# Changing a nanobody at its interface with a thermonuclease family protein

The target is a thermonuclease family protein from Pseudomonadota.

Target sequence: MDRYMTRAFAAALLLLCAAASVQAAQRIEGRVVAVHDGDTITILDHSRAEHRIRLSQIDAPELGHGKNDPGQPFGQRARQSLSDLVYGLDVRAECETTDRYGRHVCTVWTGPLNVNLEQVRRGMAWVYRKYANNPEYARAEASARQSRRGLWADHGPVPPWEWRKAANDGTGVVCAMDTKPCQDGSWVSKRPPRCEFAPCPR

Starting nanobody, numbered sequentially along the chain: EVKLVESGGGLVQPGGSLRLSCAASGSNVKLVLLGWYRQTPGKQRDLVADIADNGNAKYGDSVKGRFTISRDNTKNTVYLQMNSLKPEDTAVYYCYGFALSLGDYWGQGTQVTVSS

Co-folded model of the target and the binder:
């Protein structure tokens, strides 16, 4: 009797936990009061609580952390693009989870506009490879690459996850973020190991 | 130690106008939002309007088209122009400020009374 009750009770608890996981999906609405980089914002909700939001499925070039860490090329441009889209506006964030840093991982909307997707369309973020199973995001990145929008104007852009890996491992040389314009309207950056400007394309 | 000091409240007849001012002083704290809430006895404070430091404004539904919010970032001052005032606008108006990671700041409140 107790063994059957224990197994039935455990099965019921597992089902309740699964249902609770489905109902844990979260919607956050409010005013964007900070844009930290090209994929991270703070929303002030209607109860005046602050929520840190990480834009789901995308990865923007890294911002610098002072004079000894200049960040990636296009880091500031990606931040500015996101700020132009959302700063000081009401937004709706549809959140899937919370990351290890306490940020809500969400798709952000201004009215009908998917802000995550628009950052990719503008060439201000990469589709993050682990989550690149949405064909709309893949097509947006392909379009940005083909049109050389934003970061795709650089002939050898480094993905932010590779940039972070090289910095953390200490195995790669981290170059300054300096860029220079080329005659065809593209931009080139410094590349390891010598940190010299890449040649301009013809 | 941000202090918010309101001025411009008072008594006005229906259809009249008032202009509220609020000056923020006492700190180098950046106020991302500045604005106004109002409260009648027995009710919660309601948003009247706020404005971000880039000029993006938000209005409560009952005041859209009648009230205009503006701010002067060099003076850390927010203004509320209230036109076509109705008896329903009678309330204590509180200046509101928000600073990222520091939270909310509130003024002492100024009475606005719309009565014949």
């Amino acid at each position: 009797m107790d063994r059957y009750m224990t197994r039935a009770f455990a099965a019921a608890l597992l089902l309740l936990c699964a249902a609770a996981s489905v109902q844990a999906a979260q919607r956050i609405e409010g005013r964007v009061v900070a844009v930290h980089d090209g994929d991270t914002i703070t929303i002030l909700d209607h109860s005046r609580a602050e929520h840190r939001i990480r834009l789901s499925q995308i990865d923007a070039p890294e911002l610098g952390h002072g004079k000894n860490d200049p960040g990636q090329p296009f880091g500031q441009r990606a931040r500015q693009s996101l700020s132009d889209l959302v700063y000081g506006l009401d937004v709706r964030a549809e959140c899937e989870t919370t990351d290890r840093y306490g940020r809500h991982v969400c798709t952000v909307w201004t009215g009908p506009l998917n802000v995550n997707l628009e950052q990719v369309r503008r060439g201000m973020a990469w589709v993050y490879r682990k989550y690149a199973n949405n064909p709309e995001y893949a097509r947006a990145e392909a379009s940005a690459r083909q049109s050389r929008r934003g970061l795709w104007a650089d002939h050898g852009p480094v993905p932010p996850w590779e940039w972070r890996k090289a910095a953390n491992d200490g195995t790669g040389v981290v170059c300054a973020m300096d860029t220079k314009p080329c005659q065809d309207g593209s931009w080139v950056s410094k590349r390891p190991p010598r940190c010299e400007f890449a040649p301009c394309p013809r | 130690e941000v202090k918010l000091v309101e001025s411009g409240g008072g008594l006005v007849q229906p259809g009249g106008s008032l202009r509220l001012s609020c000056a923020a002083s006492g700190s180098n704290v950046k106020l991302v939002l500045l604005g106004w809430y109002r409260q009648t006895p027995g009710k919660q404070r309601d948003l009247v309007a706020d404005i971000a430091d880039n000029g993006n404004a938000k209005y409560g539904d009952s005041v859209k088209g009648r009230f205009t919010i503006s701010r002067d970032n060099t003076k850390n001052t927010v203004y509320l122009q209230m036109n076509s005032l109705k008896p329903e606008d009678t309330a204590v108006y509180y200046c509101y400020g928000f600073a990222l990671s520091l939270g909310d700041y509130w003024g002492q409140g100024t009475q606005v009374t719309v009565s014949s």

Every structure and outcome here comes from computational prediction rather than from measurement.

## CDR2 opposite target Arg31 and Tyr87

Trial 1. Binder Asp50, in CDR2, forms a salt bridge with target Arg31. What does changing Asp50 to Phe, a large aromatic residue, do to the design?

Result: It comes out far behind the starting design in the prediction, and the nanobody cannot be placed reliably on the target. The lost negative charge, the added bulk or both could be responsible.

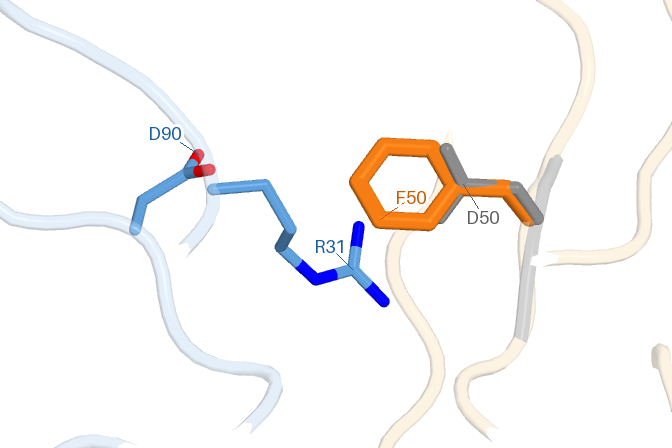
Asp50 to Phe, overlaid on the earlier pose near target Arg31 and Asp90, with the old side chain gray, the new one orange and target residues blue. Only one of the repeated predictions is pictured each time, with dashes for its possible hydrogen bonds; the text goes by what most predictions agree on, which may be fewer bonds.

Trial 2. Can a polar, uncharged side chain partner target Arg31, if we change binder Asp50 to Gln?

Result: The variant ranks far lower, with no dependable pose. Glutamine can form hydrogen bonds, so polarity alone seems insufficient, although it is also longer than aspartate.

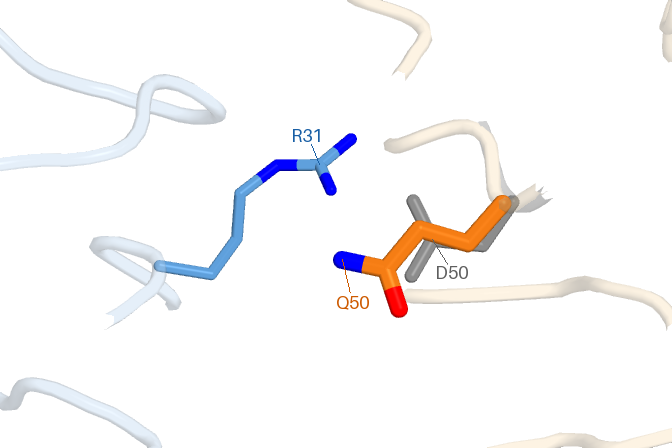
Asp50 to Gln, overlaid on the earlier pose beside target Arg31.

Trial 3. What about binder Asp50 to Tyr, which offers target Arg31 both a ring and a hydroxyl in place of the salt bridge?

Result: This design falls far behind in the prediction, and its placement is uncertain. Aromatic rings can stack against arginine, but that possibility apparently does not make up for the charge.

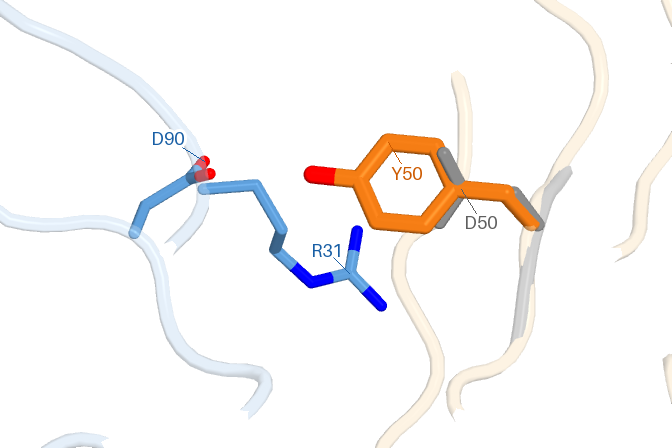
Asp50 to Tyr, overlaid on the earlier pose with target Arg31 and Asp90.

Trial 4. Changing binder Asp50 to Asn presents nearly the same shape to target Arg31, without the charge. How does that fare?

Result: It ranks far lower, again without a trustworthy pose. Since size hardly changes, this trial points to the negative charge as the likely requirement.

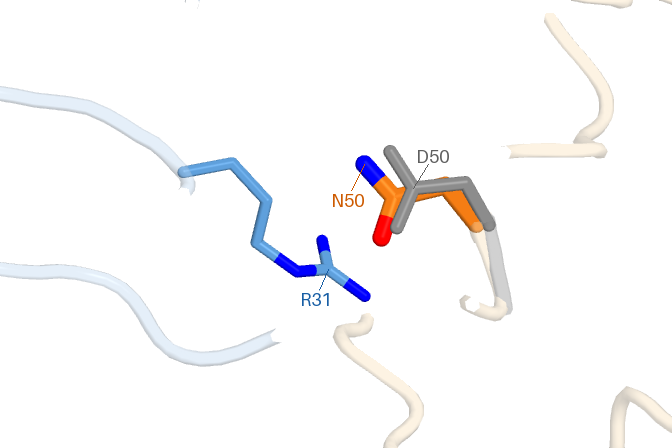
Asp50 to Asn, overlaid on the earlier pose next to target Arg31.

Trial 5. Further along CDR2, binder Asn54 rests against target Tyr87 and hydrogen-bonds to its backbone. What follows from changing Asn54 to Met?

Result: The design comes out behind in the prediction, with a pose too uncertain to read. Methionine's flexible, nonpolar side chain cannot reproduce the amide's hydrogen bond, which may explain the drop. The starting design remains the best design so far.

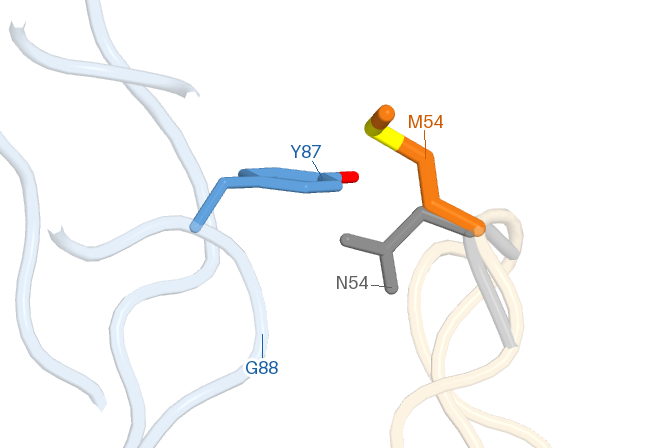
Asn54 to Met, overlaid on the earlier pose near target Tyr87 and Gly88.

## Around target Val33, Asp90 and Glu50

Trial 6. Binder Val32, in CDR1, lies against target Val33. What is the effect of changing Val32 to Thr, which swaps a methyl group for a hydroxyl?

Result: The variant ranks higher and becomes the best design so far, so Thr32 is carried forward. Threonine has valine's branched shape and still touches target Val33. The contacts do not explain the gain.

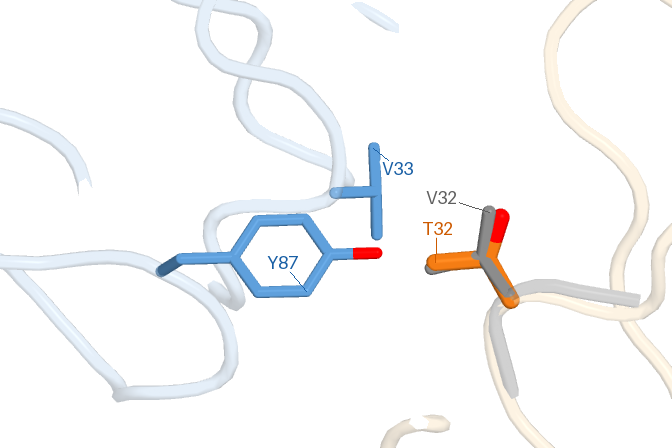
Binder Val32 to Thr, with target Val33 and Tyr87.

Trial 7. Binder Lys58, in CDR2, lies along target Asp90 and forms a salt bridge with it. How does the design respond to Lys58 to Leu?

Result: It lands far behind in the prediction, and no reliable arrangement of the complex emerges. Leucine is shorter and has no positive charge to offer the aspartate, so losing the salt bridge is the probable cause.

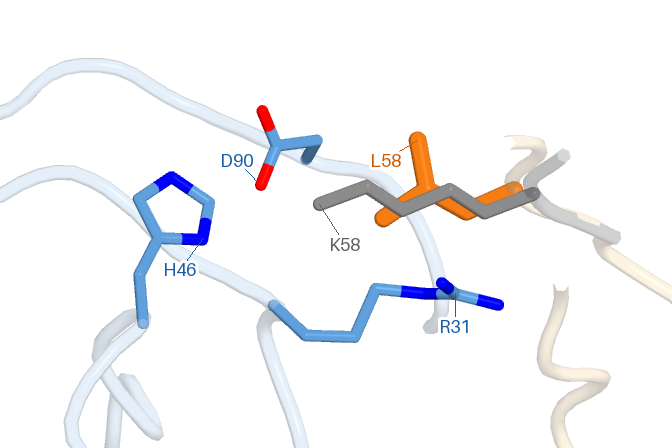
Lys58 to Leu, with target Arg31, His46 and Asp90.

Trial 8. Binder Leu33, in CDR1, sits against target Arg31 and Val33. What if we enlarge this hydrophobic side chain by changing Leu33 to Phe?

Result: The design ranks far lower, and the nanobody's position becomes uncertain. A rigid, flat ring may not fit the space that leucine occupies.

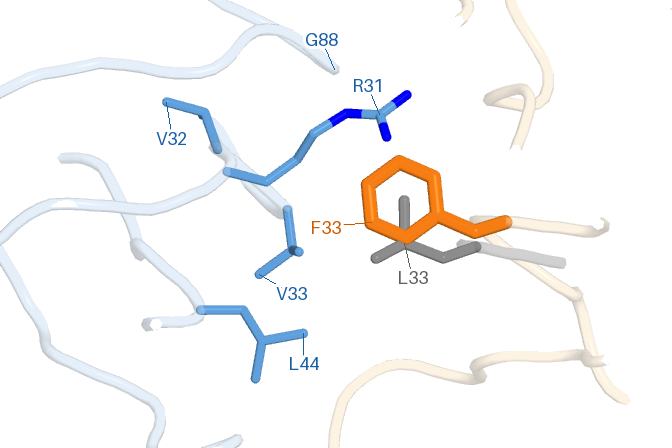
Binder Leu33 to Phe, among target Arg31, Val32, Val33, Leu44 and Gly88.

Trial 9. In CDR3, binder Phe98 touches target Val33, Leu44 and Glu50. What happens when we change Phe98 to Lys, trading the ring for a flexible, positively charged chain?

Result: The variant comes out ahead in the prediction, and Lys98 joins Thr32 in the best design so far. The lysine keeps contact with target Leu44 and Glu50, gives up target Val33, and adds a salt bridge to Glu50. Elsewhere, binder Thr32 loses its packing against target Val33, as does binder Leu100 against target Thr42. The new charge pair plausibly outweighs these losses: lysine suits a mixed surface, with a hydrocarbon stem for the leucine and a charged tip for the glutamate.

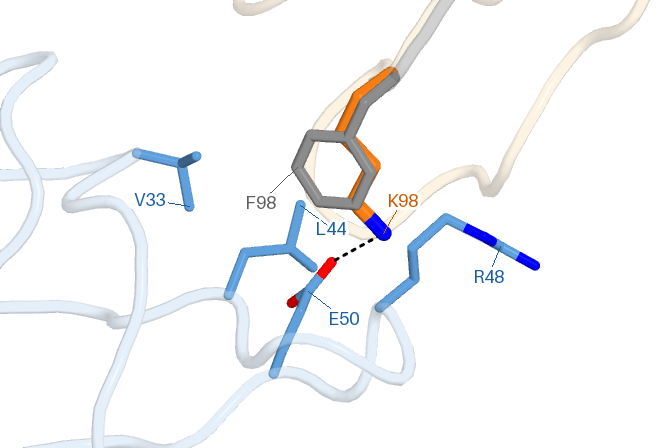
Phe98 to Lys, with target Val33, Leu44, Arg48 and Glu50.

Trial 10. Binder Thr32 now only grazes target Val33 and Tyr87. With Lys98 in place, what comes of changing Thr32 to Val, the original residue?

Result: This design ranks higher and becomes the best design so far, carrying Val32 and Lys98 forward. Valine restores the packing against target Val33, which probably accounts for the gain. Threonine is preferred alongside binder Phe98 and valine alongside Lys98, so the value of one change can depend on another.

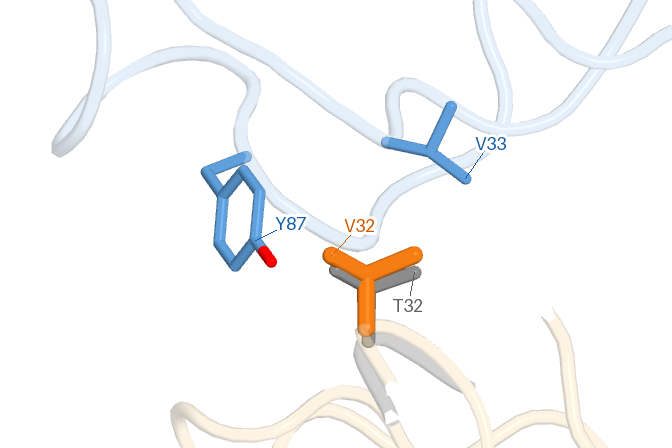
Binder Thr32 to Val, beside target Val33 and Tyr87.

## CDR1 and CDR2 along target Arg31 and Tyr87

Trial 11. Binder Asp50 still pairs with target Arg31. Now that CDR3 has an additional salt bridge, how does Asp50 to Leu fare?

Result: The prediction puts it far behind the best design so far, with no credible pose. Leucine branches much as aspartate does but is uncharged, like the other replacements here. The salt bridge from binder Lys98 apparently cannot stand in for this one.

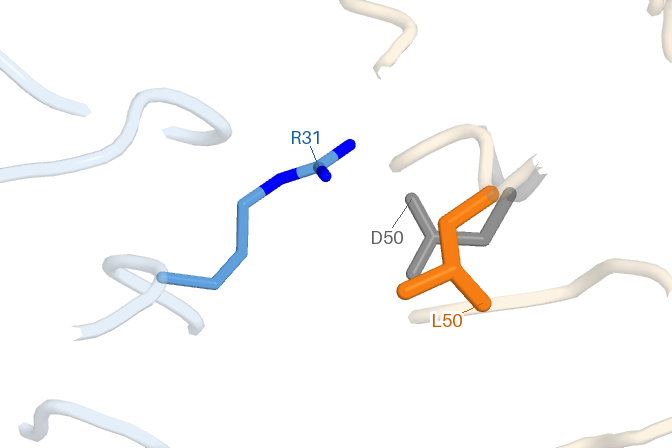
Asp50 to Leu, overlaid on the earlier pose by target Arg31.

Trial 12. Binder Asn54 both touches target Tyr87 and hydrogen-bonds to its backbone. What does trimming Asn54 to Ala do?

Result: The variant ranks far lower. Alanine still touches Tyr87, but the hydrogen bond is gone. Binder Asp53, Asn56 and Lys58 also lose their packing against target Tyr87, Leu89 and Asp90, respectively, while binder Leu100 gains contact with target Glu50. This suggests that the hydrogen bond helps seat the whole of CDR2.

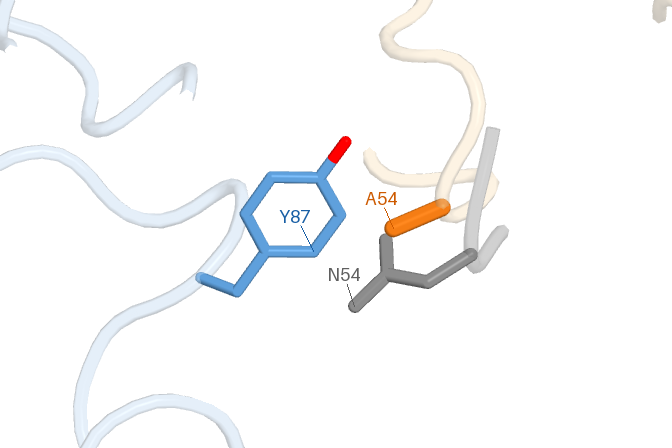
Asn54 to Ala, next to target Tyr87.

Trial 13. Changing binder Leu33 to Ile keeps the size of the side chain that meets target Arg31 and Val33, but moves its branch point. Where does this variant rank?

Result: It ranks lower. Isoleucine touches the same target residues, yet binder Lys58 no longer lies closely against target Asp90. Branching nearer the backbone may shift how the nanobody sits.

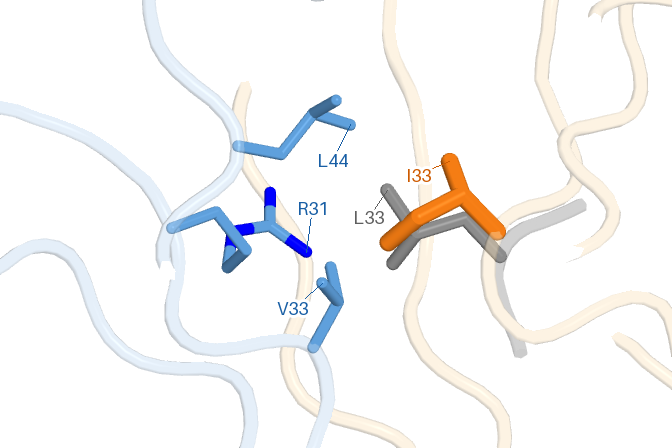
Binder Leu33 to Ile, with target Arg31, Val33 and Leu44.

Trial 14. What if we change binder Asn54 to Tyr, setting an aromatic ring where the amide meets target Tyr87 and its backbone?

Result: The design comes out far behind in the prediction. The new tyrosine rests on Tyr87 without the backbone hydrogen bond. As with alanine, binder Lys58 loses its packing against target Asp90 and binder Leu100 reaches target Glu50. Small, flexible and aromatic replacements all rank lower, so the amide's hydrogen bond seems to matter more than contact alone.

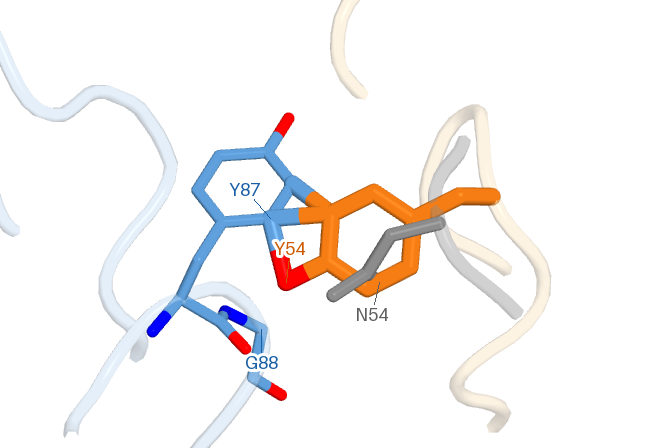
Asn54 to Tyr, with target Tyr87 and Gly88.

Trial 15. Binder Ile51, in CDR2, makes only glancing contact with target Arg31. What should we expect from Ile51 to Arg?

Result: The variant ranks lower, although the arginine likewise just brushes Arg31. The contacts offer no explanation. An added positive charge near the target's arginine, or poorer support for the binder's loop, could contribute.

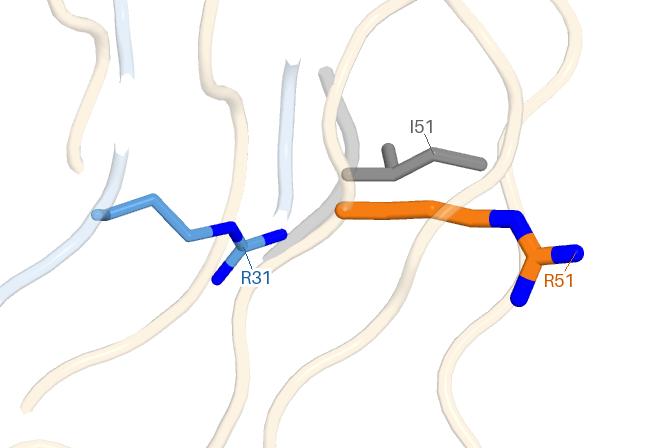
Ile51 to Arg, near target Arg31.

## The contacts at target Glu50 and Val33

Trial 16. Binder Ser101, in CDR3, uses its backbone to hydrogen-bond with target Glu50. How does changing Ser101 to Asn affect the design?

Result: It comes out about level in the prediction, and the best design so far keeps Ser101. Asparagine makes the same backbone hydrogen bond, which is probably why exchanging these side chains matters little.

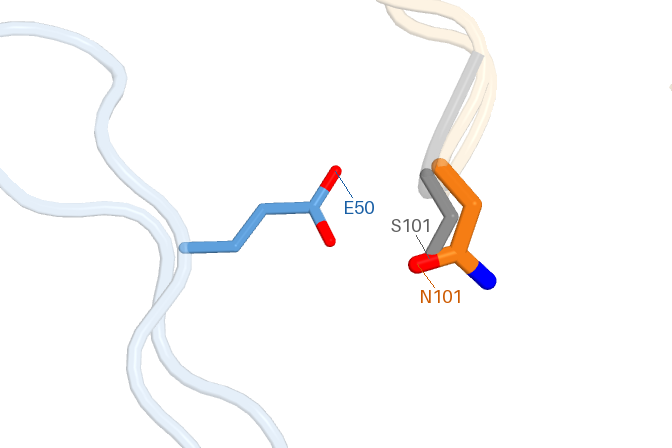
Ser101 to Asn, beside target Glu50.

Trial 17. What does changing binder Leu33 to Trp do, with a broad double ring taking over leucine's place against target Arg31 and Val33?

Result: The variant ranks far lower and cannot be positioned with confidence. Together with phenylalanine and isoleucine, it suggests a site sensitive to both size and shape, with large rings the most costly.

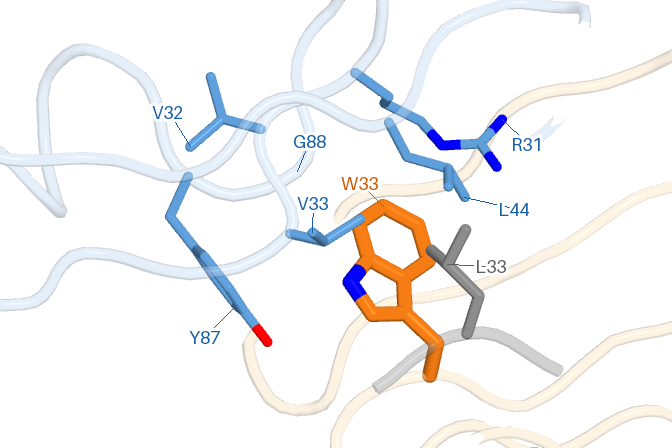
Binder Leu33 to Trp, among target Arg31, Val32, Val33, Leu44, Tyr87 and Gly88.

## The whole interface

The best design overall is the one from trial 10: EVKLVESGGGLVQPGGSLRLSCAASGSNVKLVLLGWYRQTPGKQRDLVADIADNGNAKYGDSVKGRFTISRDNTKNTVYLQMNSLKPEDTAVYYCYGKALSLGDYWGQGTQVTVSS

It differs from the start only by Phe98 to Lys, since position 32 returns to valine. It ranks far higher than the starting design, and its interface is predicted with moderate confidence.

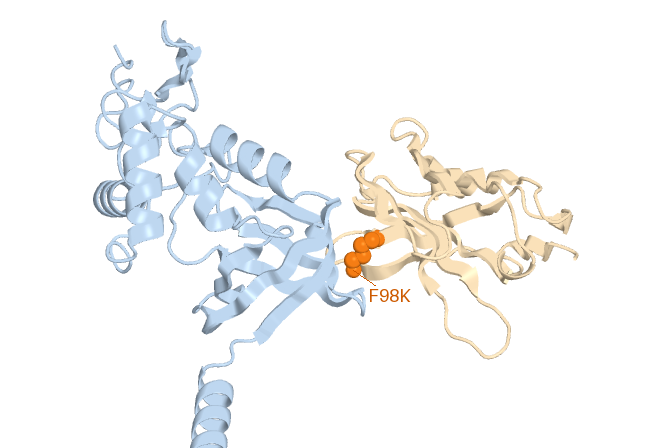
The final complex, with the target pale blue, the binder pale orange and the side chain from Phe98 to Lys as orange spheres.

What does this target want from a binder? The predictions favor complementary charges: binder Asp50 against target Arg31, binder Lys58 against target Asp90, and binder Lys98 against target Glu50, with its stem beside target Leu44. They also favor modest aliphatic side chains against target Val33, namely binder Leu33 and, when Lys98 is present, binder Val32. At the backbone of target Tyr87, they favor the short hydrogen-bonding amide of binder Asn54.

Other contacts appear in the final model, though no trial tests them directly. Binder Asp53 and Asn56 hydrogen-bond to target Tyr87, and binder Leu100 touches target Val33. Target Arg48 forms a salt bridge with binder Asp104 and lies against binder Tyr96 and Trp106.

The predictions argue against uncharged residues at binder position 50, leucine at 58, aromatic rings or isoleucine at 33, loss of the amide at 54, and arginine at 51. At binder position 101, where the backbone makes the contact, they accept serine and asparagine about equally.